Biochemist: What is the target, and where does the binder sit?

Structural biologist: It is YwnH, a putative phosphinothricin acetyltransferase. A nanobody is modelled against one of its helices and the neighbouring loops and strands. All structures and binding outcomes here come from computation, not measurement.

Biochemist: The target sequence is: MTLRLAEHRDLEAVVAIYNSTIASRMVTADTEPVTPEDRMEWFSGHTESRPLYVAEDENGNVAAWISFETFYGRPAYNKTAEVSIYIDEACRGKGVGSYLLQEALRIAPNLGIRSLMAFIFGHNKPSLKLFEKHGFAEWGLFPGIAEMDGKRYDLKILGRELS

The starting nanobody is: QVQLQESGGGLVQPGGSLRLSCAASGRIDDNYVMSWFRQAPGKEREFVATAGWEPNRTFYADSVQGRFTVSRDNAKNTVYLQMNSLKPEDTAVYYCAIYVGGRPFGSYRYWGQGTQVTVSS

Here is the predicted structure of the unmutated complex.
Amino acid sequence: MTLRLAEHRDLEAVVAIYNSTIASRMVTADTEPVTPEDRMEWFSGHTESRPLYVAEDENGNVAAWISFETFYGRPAYNKTAEVSIYIDEACRGKGVGSYLLQEALRIAPNLGIRSLMAFIFGHNKPSLKLFEKHGFAEWGLFPGIAEMDGKRYDLKILGRELS
Amino acid sequence: QVQLQESGGGLVQPGGSLRLSCAASGRIDDNYVMSWFRQAPGKEREFVATAGWEPNRTFYADSVQGRFTVSRDNAKNTVYLQMNSLKPEDTAVYYCAIYVGGRPFGSYRYWGQGTQVTVSS
């Protein structure tokens, strides 16, 4: 896979990849697909310091993305960011998550990020293990705050210092 | 707090043009996105156009693509909506909004008071 900054034309692919993860109930708290219009403002808010990257497969198709998000938006937190990694469900496995997380960890210090955080459902054991393998530790737990299909789920906050 | 002041609305003939402005004032904590929405009588508020923080991050609803142009002047904290080839279907109250994205604590949006645009012969 080849990583590049997201461009205007990538919005539909980014949304399609996000929507592909909904059915598992493992990745996102949205339970219904979103539209490109639902995400235009979010997409447009990324900058050089909080970028959105897309990952292209060998055929040049966008198959995954990495977002760096502002944490809370107050000046005291400007060296803290959230990272999200979304992989098209058809492309999951085969070490793609580890590759993308390694790339995120390589990029983040160059963006001035000192603390990197990820928000992962407590039942998403594969993602929790992946992040822990790369030096993330549990910094917090929100017990039972997500409800999907009548069931309640924990949200974990994993964090890592970068220097 | 953030305050938004829209101007430029009015009555115009079909095929005419209007330019809306929205000036932001007050404390804005981070990079922000400015957007235009509209609401016609009896309809839900709908998205019109977005001007992202960086100049090349603009998006338009299909219904206005090619007729409307959004731009911003960050030195003045002002966004503009140039509306050309206006149709009666464009009649609505036009709202300016500031969007500040922030996951995990969610995004938030500040709204202007709105400016009326009426396209009528």
């Amino acid at each position: 896979m080849t990583l590049r900054l997201a461009e205007h034309r990538d919005l539909e692919a980014v949304v399609a990849i996000y929507n592909s993860t909904i059915a598992s109930r493992m990745v996102t708290a949205d339970t219904e697909p979103v539209t490109p219009e639902d995400r235009m403002e979010w997409f447009s808010g990324h900058t050089e310091s909080r970028p959105l990257y897309v990952a292209e497969d060998e055929n040049g198709n966008v198959a995954a993305w990495i977002s760096f998000e502002t944490f809370y938006g107050r000046p005291a937190y400007n060296k803290t960011a959230e990272v999200s990694i979304y992989i098209d469900e058809a492309c999951r496995g085969k070490g793609v998550g580890s590759y993308l997380l390694q790339e995120a960890l390589r990029i983040a210090p160059n963006l001035g990020i000192r603390s990197l955080m990820a928000f992962i459902f407590g039942h998403n054991k594969p993602s929790l293990k992946l992040f822990e393998k790369h030096g993330f530790a549990e910094w917090g737990l929100f017990p039972g705050i997500a409800e999907m299909d009548g069931k309640r789920y924990d949200l974990k906050i994993l964090g890592r210092e970068l220097s | 707090q953030v305050q938004l002041q829209e101007s430029g609305g009015g009555l115009v003939q079909p095929g005419g043009s209007l330019r809306l402005s929205c000036a932001a004032s007050g404390r804005i904590d981070d990079n922000y996105v400015m957007s235009w929405f509209r609401q016609a009588p009896g309809k839900e508020r709908e998205f019109v156009a977005t001007a992202g923080w960086e100049p090349n991050r603009t998006f338009y609803a299909d219904s206005v693509q090619g007729r409307f142009t959004v731009s911003r002047d960050n030195a003045k904290n002002t966004v503009y909506l140039q509306m050309n080839s206006l149709k009666p279907e464009d009649t609505a109250v036009y709202y300016c909004a500031i969007y500040v994205g922030g996951r995990p604590f969610g995004s938030y949006r500040y709204w202007g008071q709105g400016t009326q645009v009426t396209v009528s012969s």

Numbering runs sequentially along each chain, with no antibody scheme. How do the two meet?

Structural biologist: The site centres on target residues M40 to G45, flanked by H8, the loop around T47 and E48, and the stretch around T70. All three of the binder's recognition loops, CDR1 to CDR3, reach it.

Biochemist: The first variant has D29P in CDR1 and R57G in CDR2. What happens?

Structural biologist: It is predicted to bind more tightly and becomes the current lead. Binder residue 29 gives up a salt bridge with target R74 and makes no lasting contact. Residue 57 trades a hydrogen bond to the target's A6 backbone for one from its own backbone to S44. Binder W53 also gains a backbone bond with S44, so CDR2 may settle better against the helix.

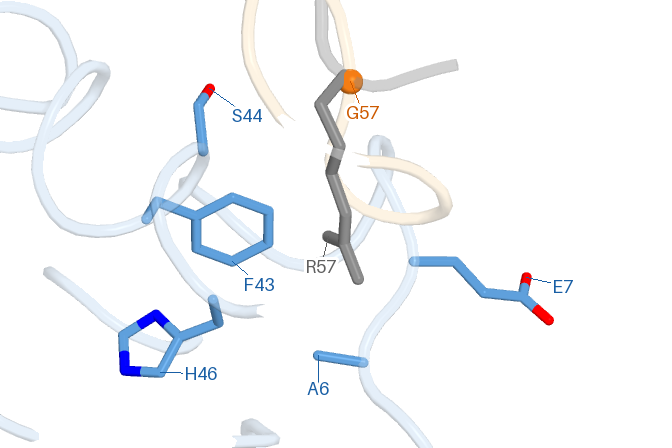
R57G near target A6, F43 and S44, with the old side chain gray, the new one orange and target residues blue. Dashes in these pictures mark polar contacts in a single prediction; the text follows the consensus of the predictions, so the two can differ.

Biochemist: What about G52R in CDR2 with Y99N in CDR3?

Structural biologist: That variant is predicted to bind far more weakly, and it cannot be placed reliably. Binder G52 only grazes target S44, while Y99 rests against target E41 and W42. Arginine may crowd the helix, or asparagine may cover too little of it.

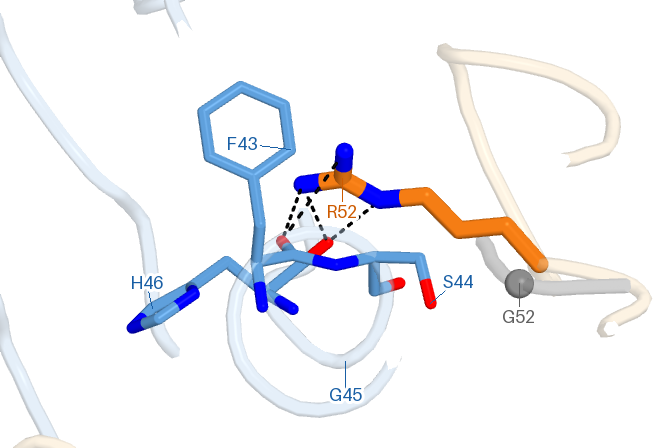
G52R near target F43, S44 and G45.

Biochemist: And W53K with G57R, both in CDR2?

Structural biologist: Tighter binding is predicted, so both enter the current lead. Binder W53 touched target G45 and T47 and bonded to S44, whereas lysine finds no stable partner. The restored R57 keeps the backbone bond to S44, lies against that residue and hydrogen-bonds to the H46 backbone. Its reach may outweigh the lost ring, though neither substitution is isolated.

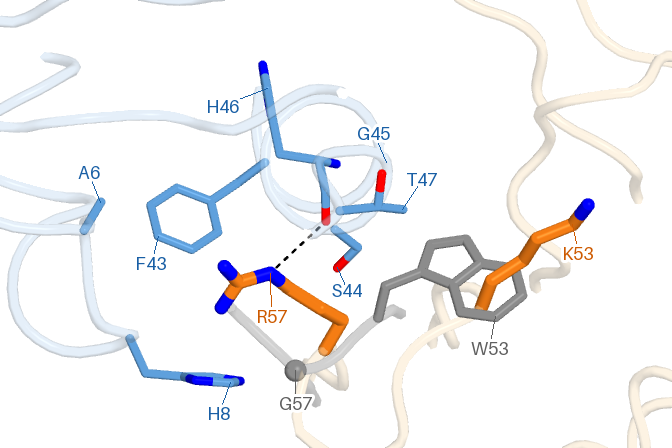
G57R and W53K near target S44, G45, H46 and T47.

Biochemist: How does S35K in CDR1 fare with F59R in CDR2?

Structural biologist: It is predicted to bind much more weakly, with no dependable placement. In the current lead, binder S35 hydrogen-bonds to target E41, and F59 nestles against H8, L11, M40 and F43. That largely hydrophobic patch probably suits a ring better than a charge, and lysine may be too long at 35.

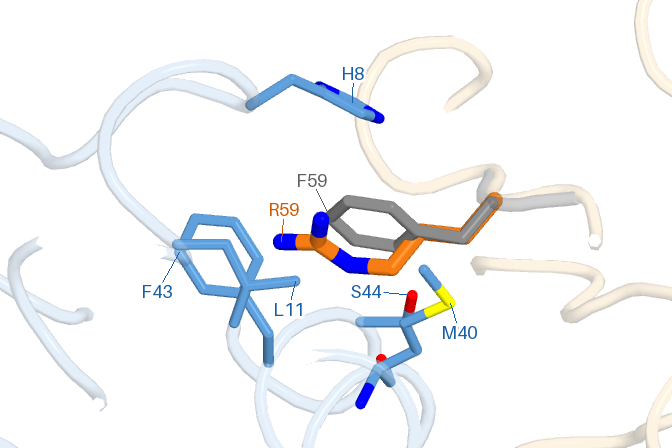
F59R, laid onto the earlier design's pose, near target H8, L11, M40 and F43.

Biochemist: Suppose we take E54Q in CDR2 and Y99W in CDR3?

Structural biologist: The prediction is weaker binding. Glutamine at binder 54 stays against target T47 and removes a like charge near E48, but loses the hydrogen bond to that residue's backbone. Tryptophan still meets E41 and W42, yet binder F37 and T50 lose contacts with the helix, perhaps displaced by the larger ring.

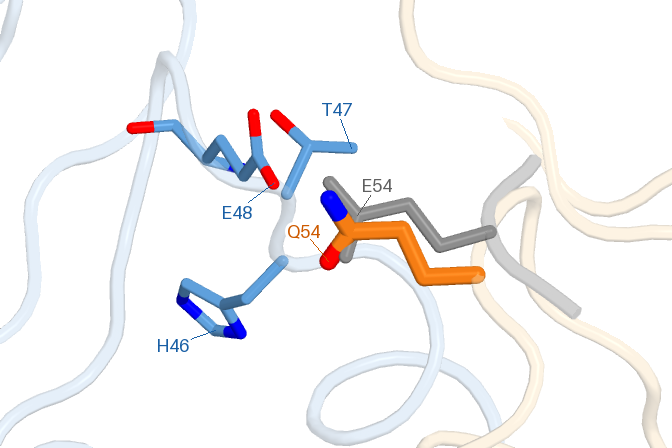
E54Q near target H46, T47 and E48.

Biochemist: What do E54Y and N56D do in CDR2?

Structural biologist: Together they are predicted to bind more weakly. Binder Y54 also keeps target T47 and loses the E48 backbone bond. N56 made a hydrogen bond through its backbone to target H8, which aspartate hardly reaches. These lost bonds may account for the drop.

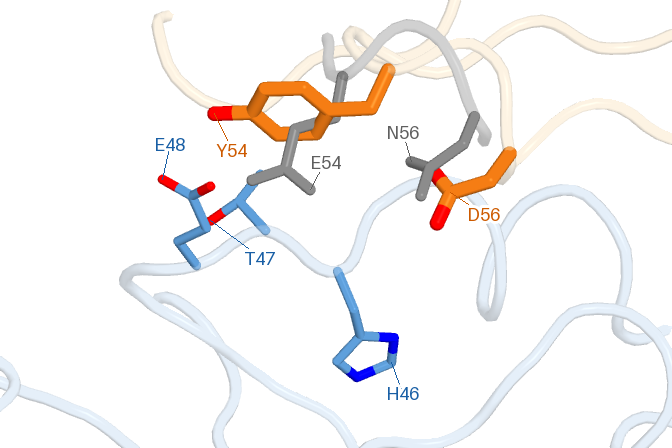
E54Y and N56D near target H46, T47 and E48.

Biochemist: And T50Y in CDR2 alongside Y99R?

Structural biologist: Binding is predicted to be far weaker, and the arrangement is uncertain. Binder T50 fits against target M40 and E41, where tyrosine may lack room. Arginine at 99 could in principle pair with E41, but it removes the aromatic ring beside W42.

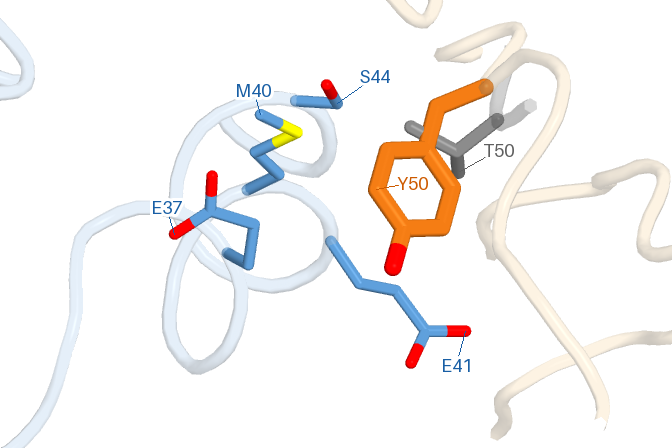
T50Y near target M40, E41 and S44.

Biochemist: What comes of F59S with R109K in CDR3?

Structural biologist: This variant is expected to bind far more weakly, with no trustworthy model of the complex. Serine is too small to cover the target patch around L11 and F43. Lysine keeps the charge of binder R109 but may not reproduce its salt bridge with target E41.

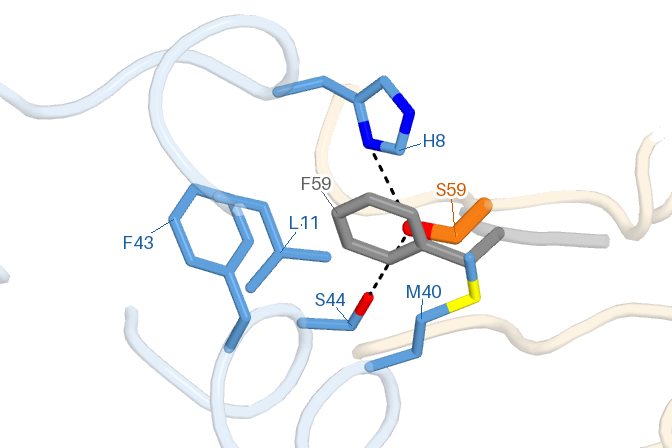
F59S near target H8, L11, M40 and F43.

Biochemist: How about Y99W with R109Y?

Structural biologist: It is predicted to bind more weakly than the current lead. Binder Y109 touches and hydrogen-bonds to target E41, but the salt bridge is gone. W99 keeps E41 and W42, and binder F37 again loses E41. That loss accompanies W99 in both pairings, which suggests the ring is too bulky.

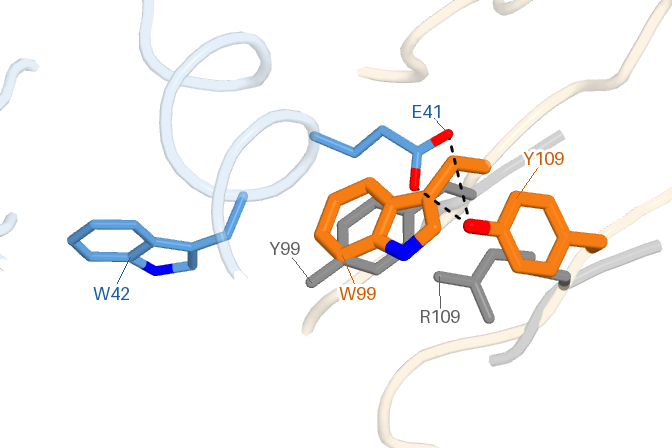
Y99W and R109Y near target E41 and W42.

Biochemist: Back in CDR2, what about N56E and R57Y?

Structural biologist: The pair is predicted to weaken binding. Binder Y57 keeps the S44 contacts, adds target F43 and bonds to the backbone of A6 instead of H46. E56 loses the backbone bond to target H8, as D56 did, so an acid at 56 may be the problem.

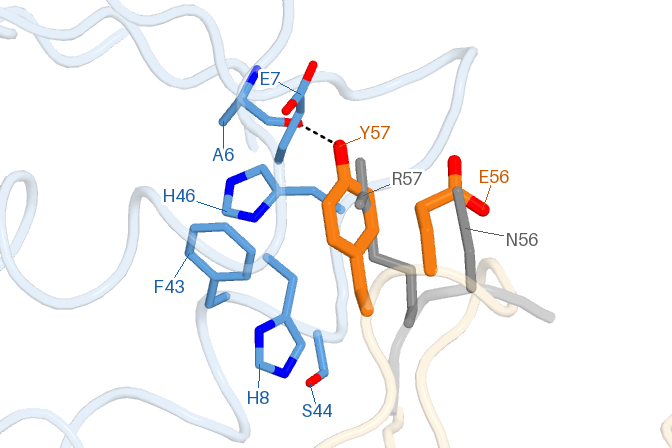
R57Y and N56E near target A6, H8, F43 and S44.

Biochemist: And R57Q with R109E?

Structural biologist: Much weaker binding is predicted, and the nanobody has no convincing position. Glutamate at binder 109 would replace attraction to target E41 with repulsion, a plausible cause. Glutamine may also fall short of the H46 backbone that R57 reaches.

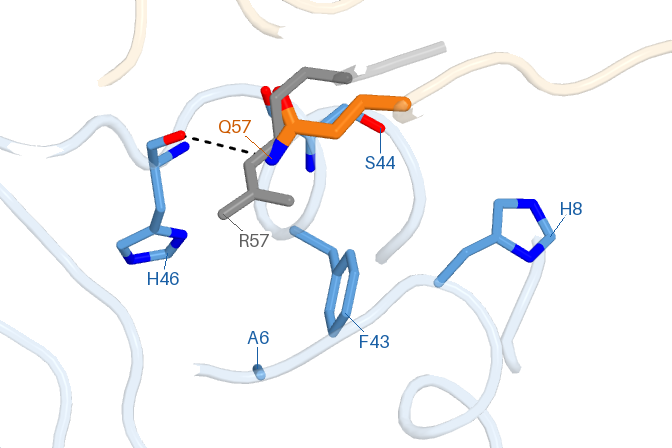
R57Q near target F43, S44 and H46.

Biochemist: What happens with P29G and D30Q in CDR1?

Structural biologist: That design is predicted to bind far more weakly. Locally little is lost: binder G29 brushes target G73, and residue 30 moves from skimming P75 to lying against N78. However, binder S35, F37 and T50 lose contacts with target E41 and M40. A more flexible CDR1 might shift the nanobody on the helix.

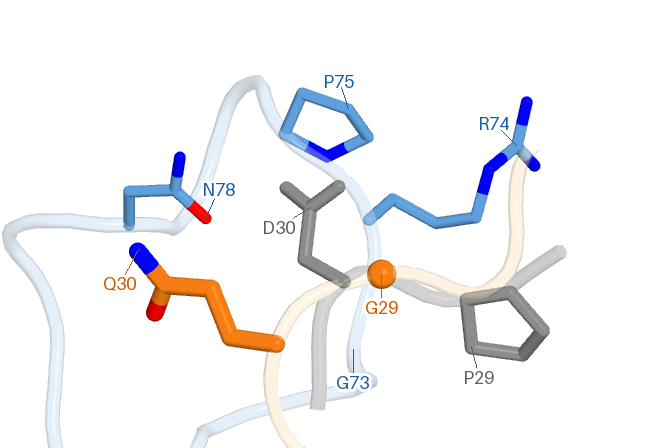
D30Q and P29G near target G73, P75 and N78.

Biochemist: Staying in CDR1, what about P29D and V33A?

Structural biologist: This one is predicted to bind more tightly and takes over as the current lead. The restored D29 only brushes target T70 and G73. Binder V33 touched S44, while alanine touches both S44 and E41, and binder S35 also settles against E41. A smaller side chain may let the helix approach, although binder R103 loses its salt bridge with target E82.

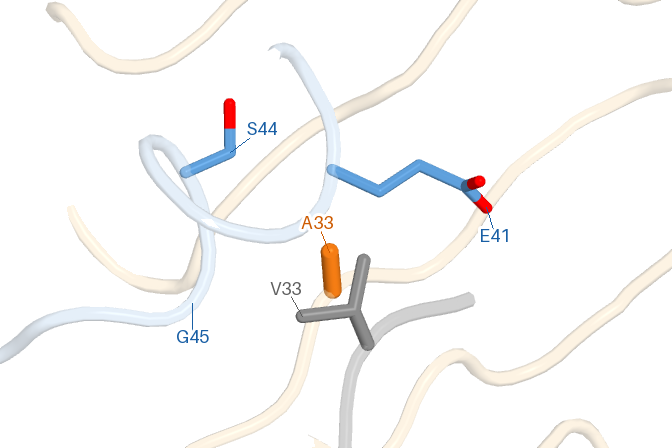
V33A near target E41, S44 and G45.

Biochemist: How do Y99F and G102P fare in CDR3?

Structural biologist: They are predicted to make binding weaker. Binder F99 retains target E41 and W42. G102 lightly touches W42, E69, T70 and E82, and proline grazes only T70. The contacts explain little, though the missing hydroxyl or a stiffer loop could matter.

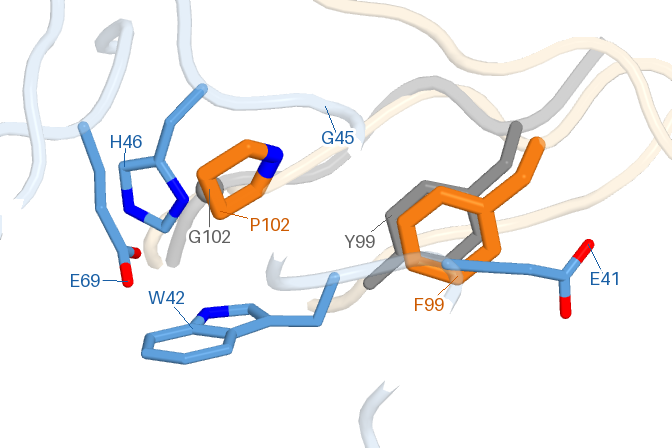
G102P and Y99F near target E41, W42 and E69.

Biochemist: And D29T with F105Y in CDR3?

Structural biologist: The variant is predicted to bind far more weakly. Binder T29 gains firmer contact with target G73, but F105 lay against target F119 and L155, and tyrosine holds no such contact. Its hydroxyl may suit that greasy surface poorly. Binder A33 and S35 also let go of target E41.

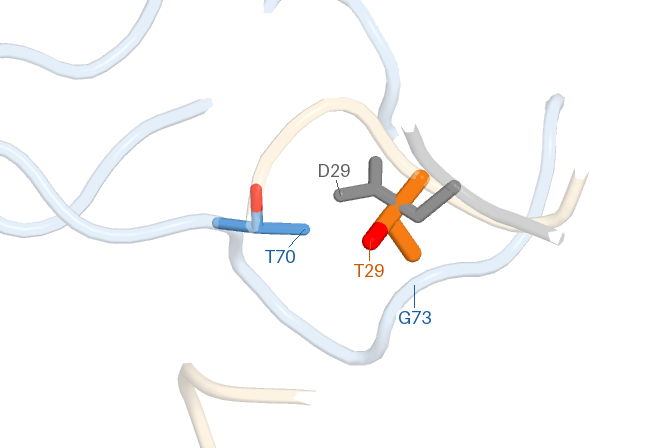
D29T near target T70 and G73.

Biochemist: What about E54L with R57Y?

Structural biologist: It is predicted to bind more tightly and becomes the current lead. Leucine at binder 54 removes the like charge near target E48 and lies against both T47 and E48, whereas glutamine and tyrosine met only T47. Y57 keeps the contacts that arginine makes in the preceding lead, with A6, F43 and S44, and also rests against A6. Binder D30 gains a salt bridge with target R50. R57Y fared differently beside N56E, so its partner or the surrounding design seems to matter.

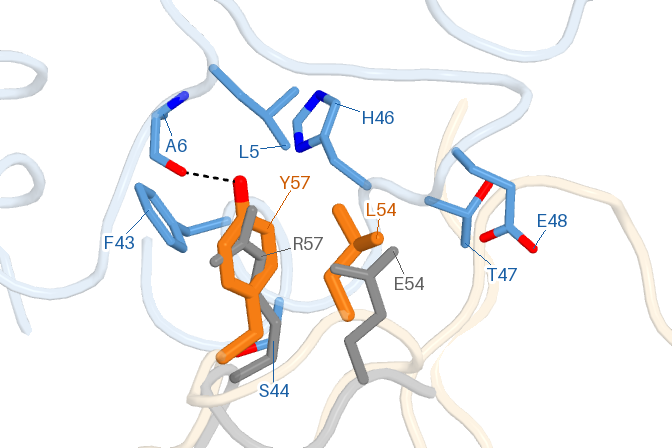
R57Y and E54L near target A6, F43, S44, T47 and E48.

Biochemist: Which design is best overall?

Structural biologist: That last one, which carries V33A, W53K, E54L and R57Y relative to the start. It is predicted to bind far more tightly than the starting nanobody, with a confidently modelled interface.

Its sequence is: QVQLQESGGGLVQPGGSLRLSCAASGRIDDNYAMSWFRQAPGKEREFVATAGKLPNYTFYADSVQGRFTVSRDNAKNTVYLQMNSLKPEDTAVYYCAIYVGGRPFGSYRYWGQGTQVTVSS

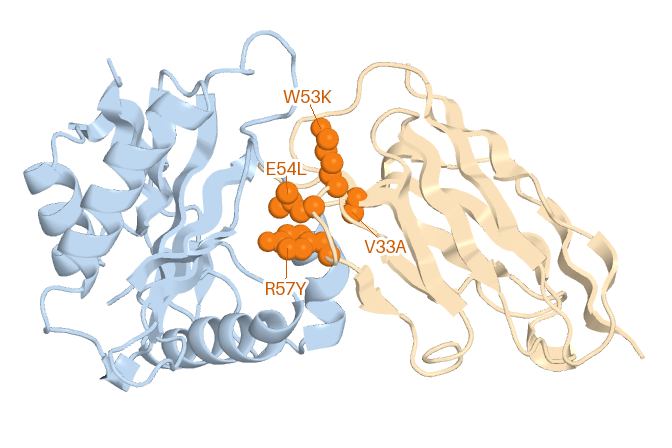
The final complex, with the target pale blue, the binder pale orange and side chains that differ from the start as orange spheres.

Biochemist: So what does this target want from a binder?

Structural biologist: Substitutions came in pairs, so single preferences are inferences. The predictions favor aromatic cover around the helix: binder F59 on target H8, L11, M40 and F43, Y99 on E41 and W42, and Y57 on A6, F43 and S44. They favor small residues at binder 33, 35, 50 and 52, close to that helix.

Around the edges, they favor binder L54 and K53 against target T47 and E48, with the lysine forming a salt bridge to E48 in the final model. There, binder N31 hydrogen-bonds to target T70, while D30 pairs with R50 and R103 with E82.

They disfavor acids at binder 56, a polar or charged residue at 59, and added bulk against the helix. Every variant replacing Y99 or R109 is predicted to bind more weakly, so both are best kept, although binder Y108 takes over from R109 at target E41 in the final model.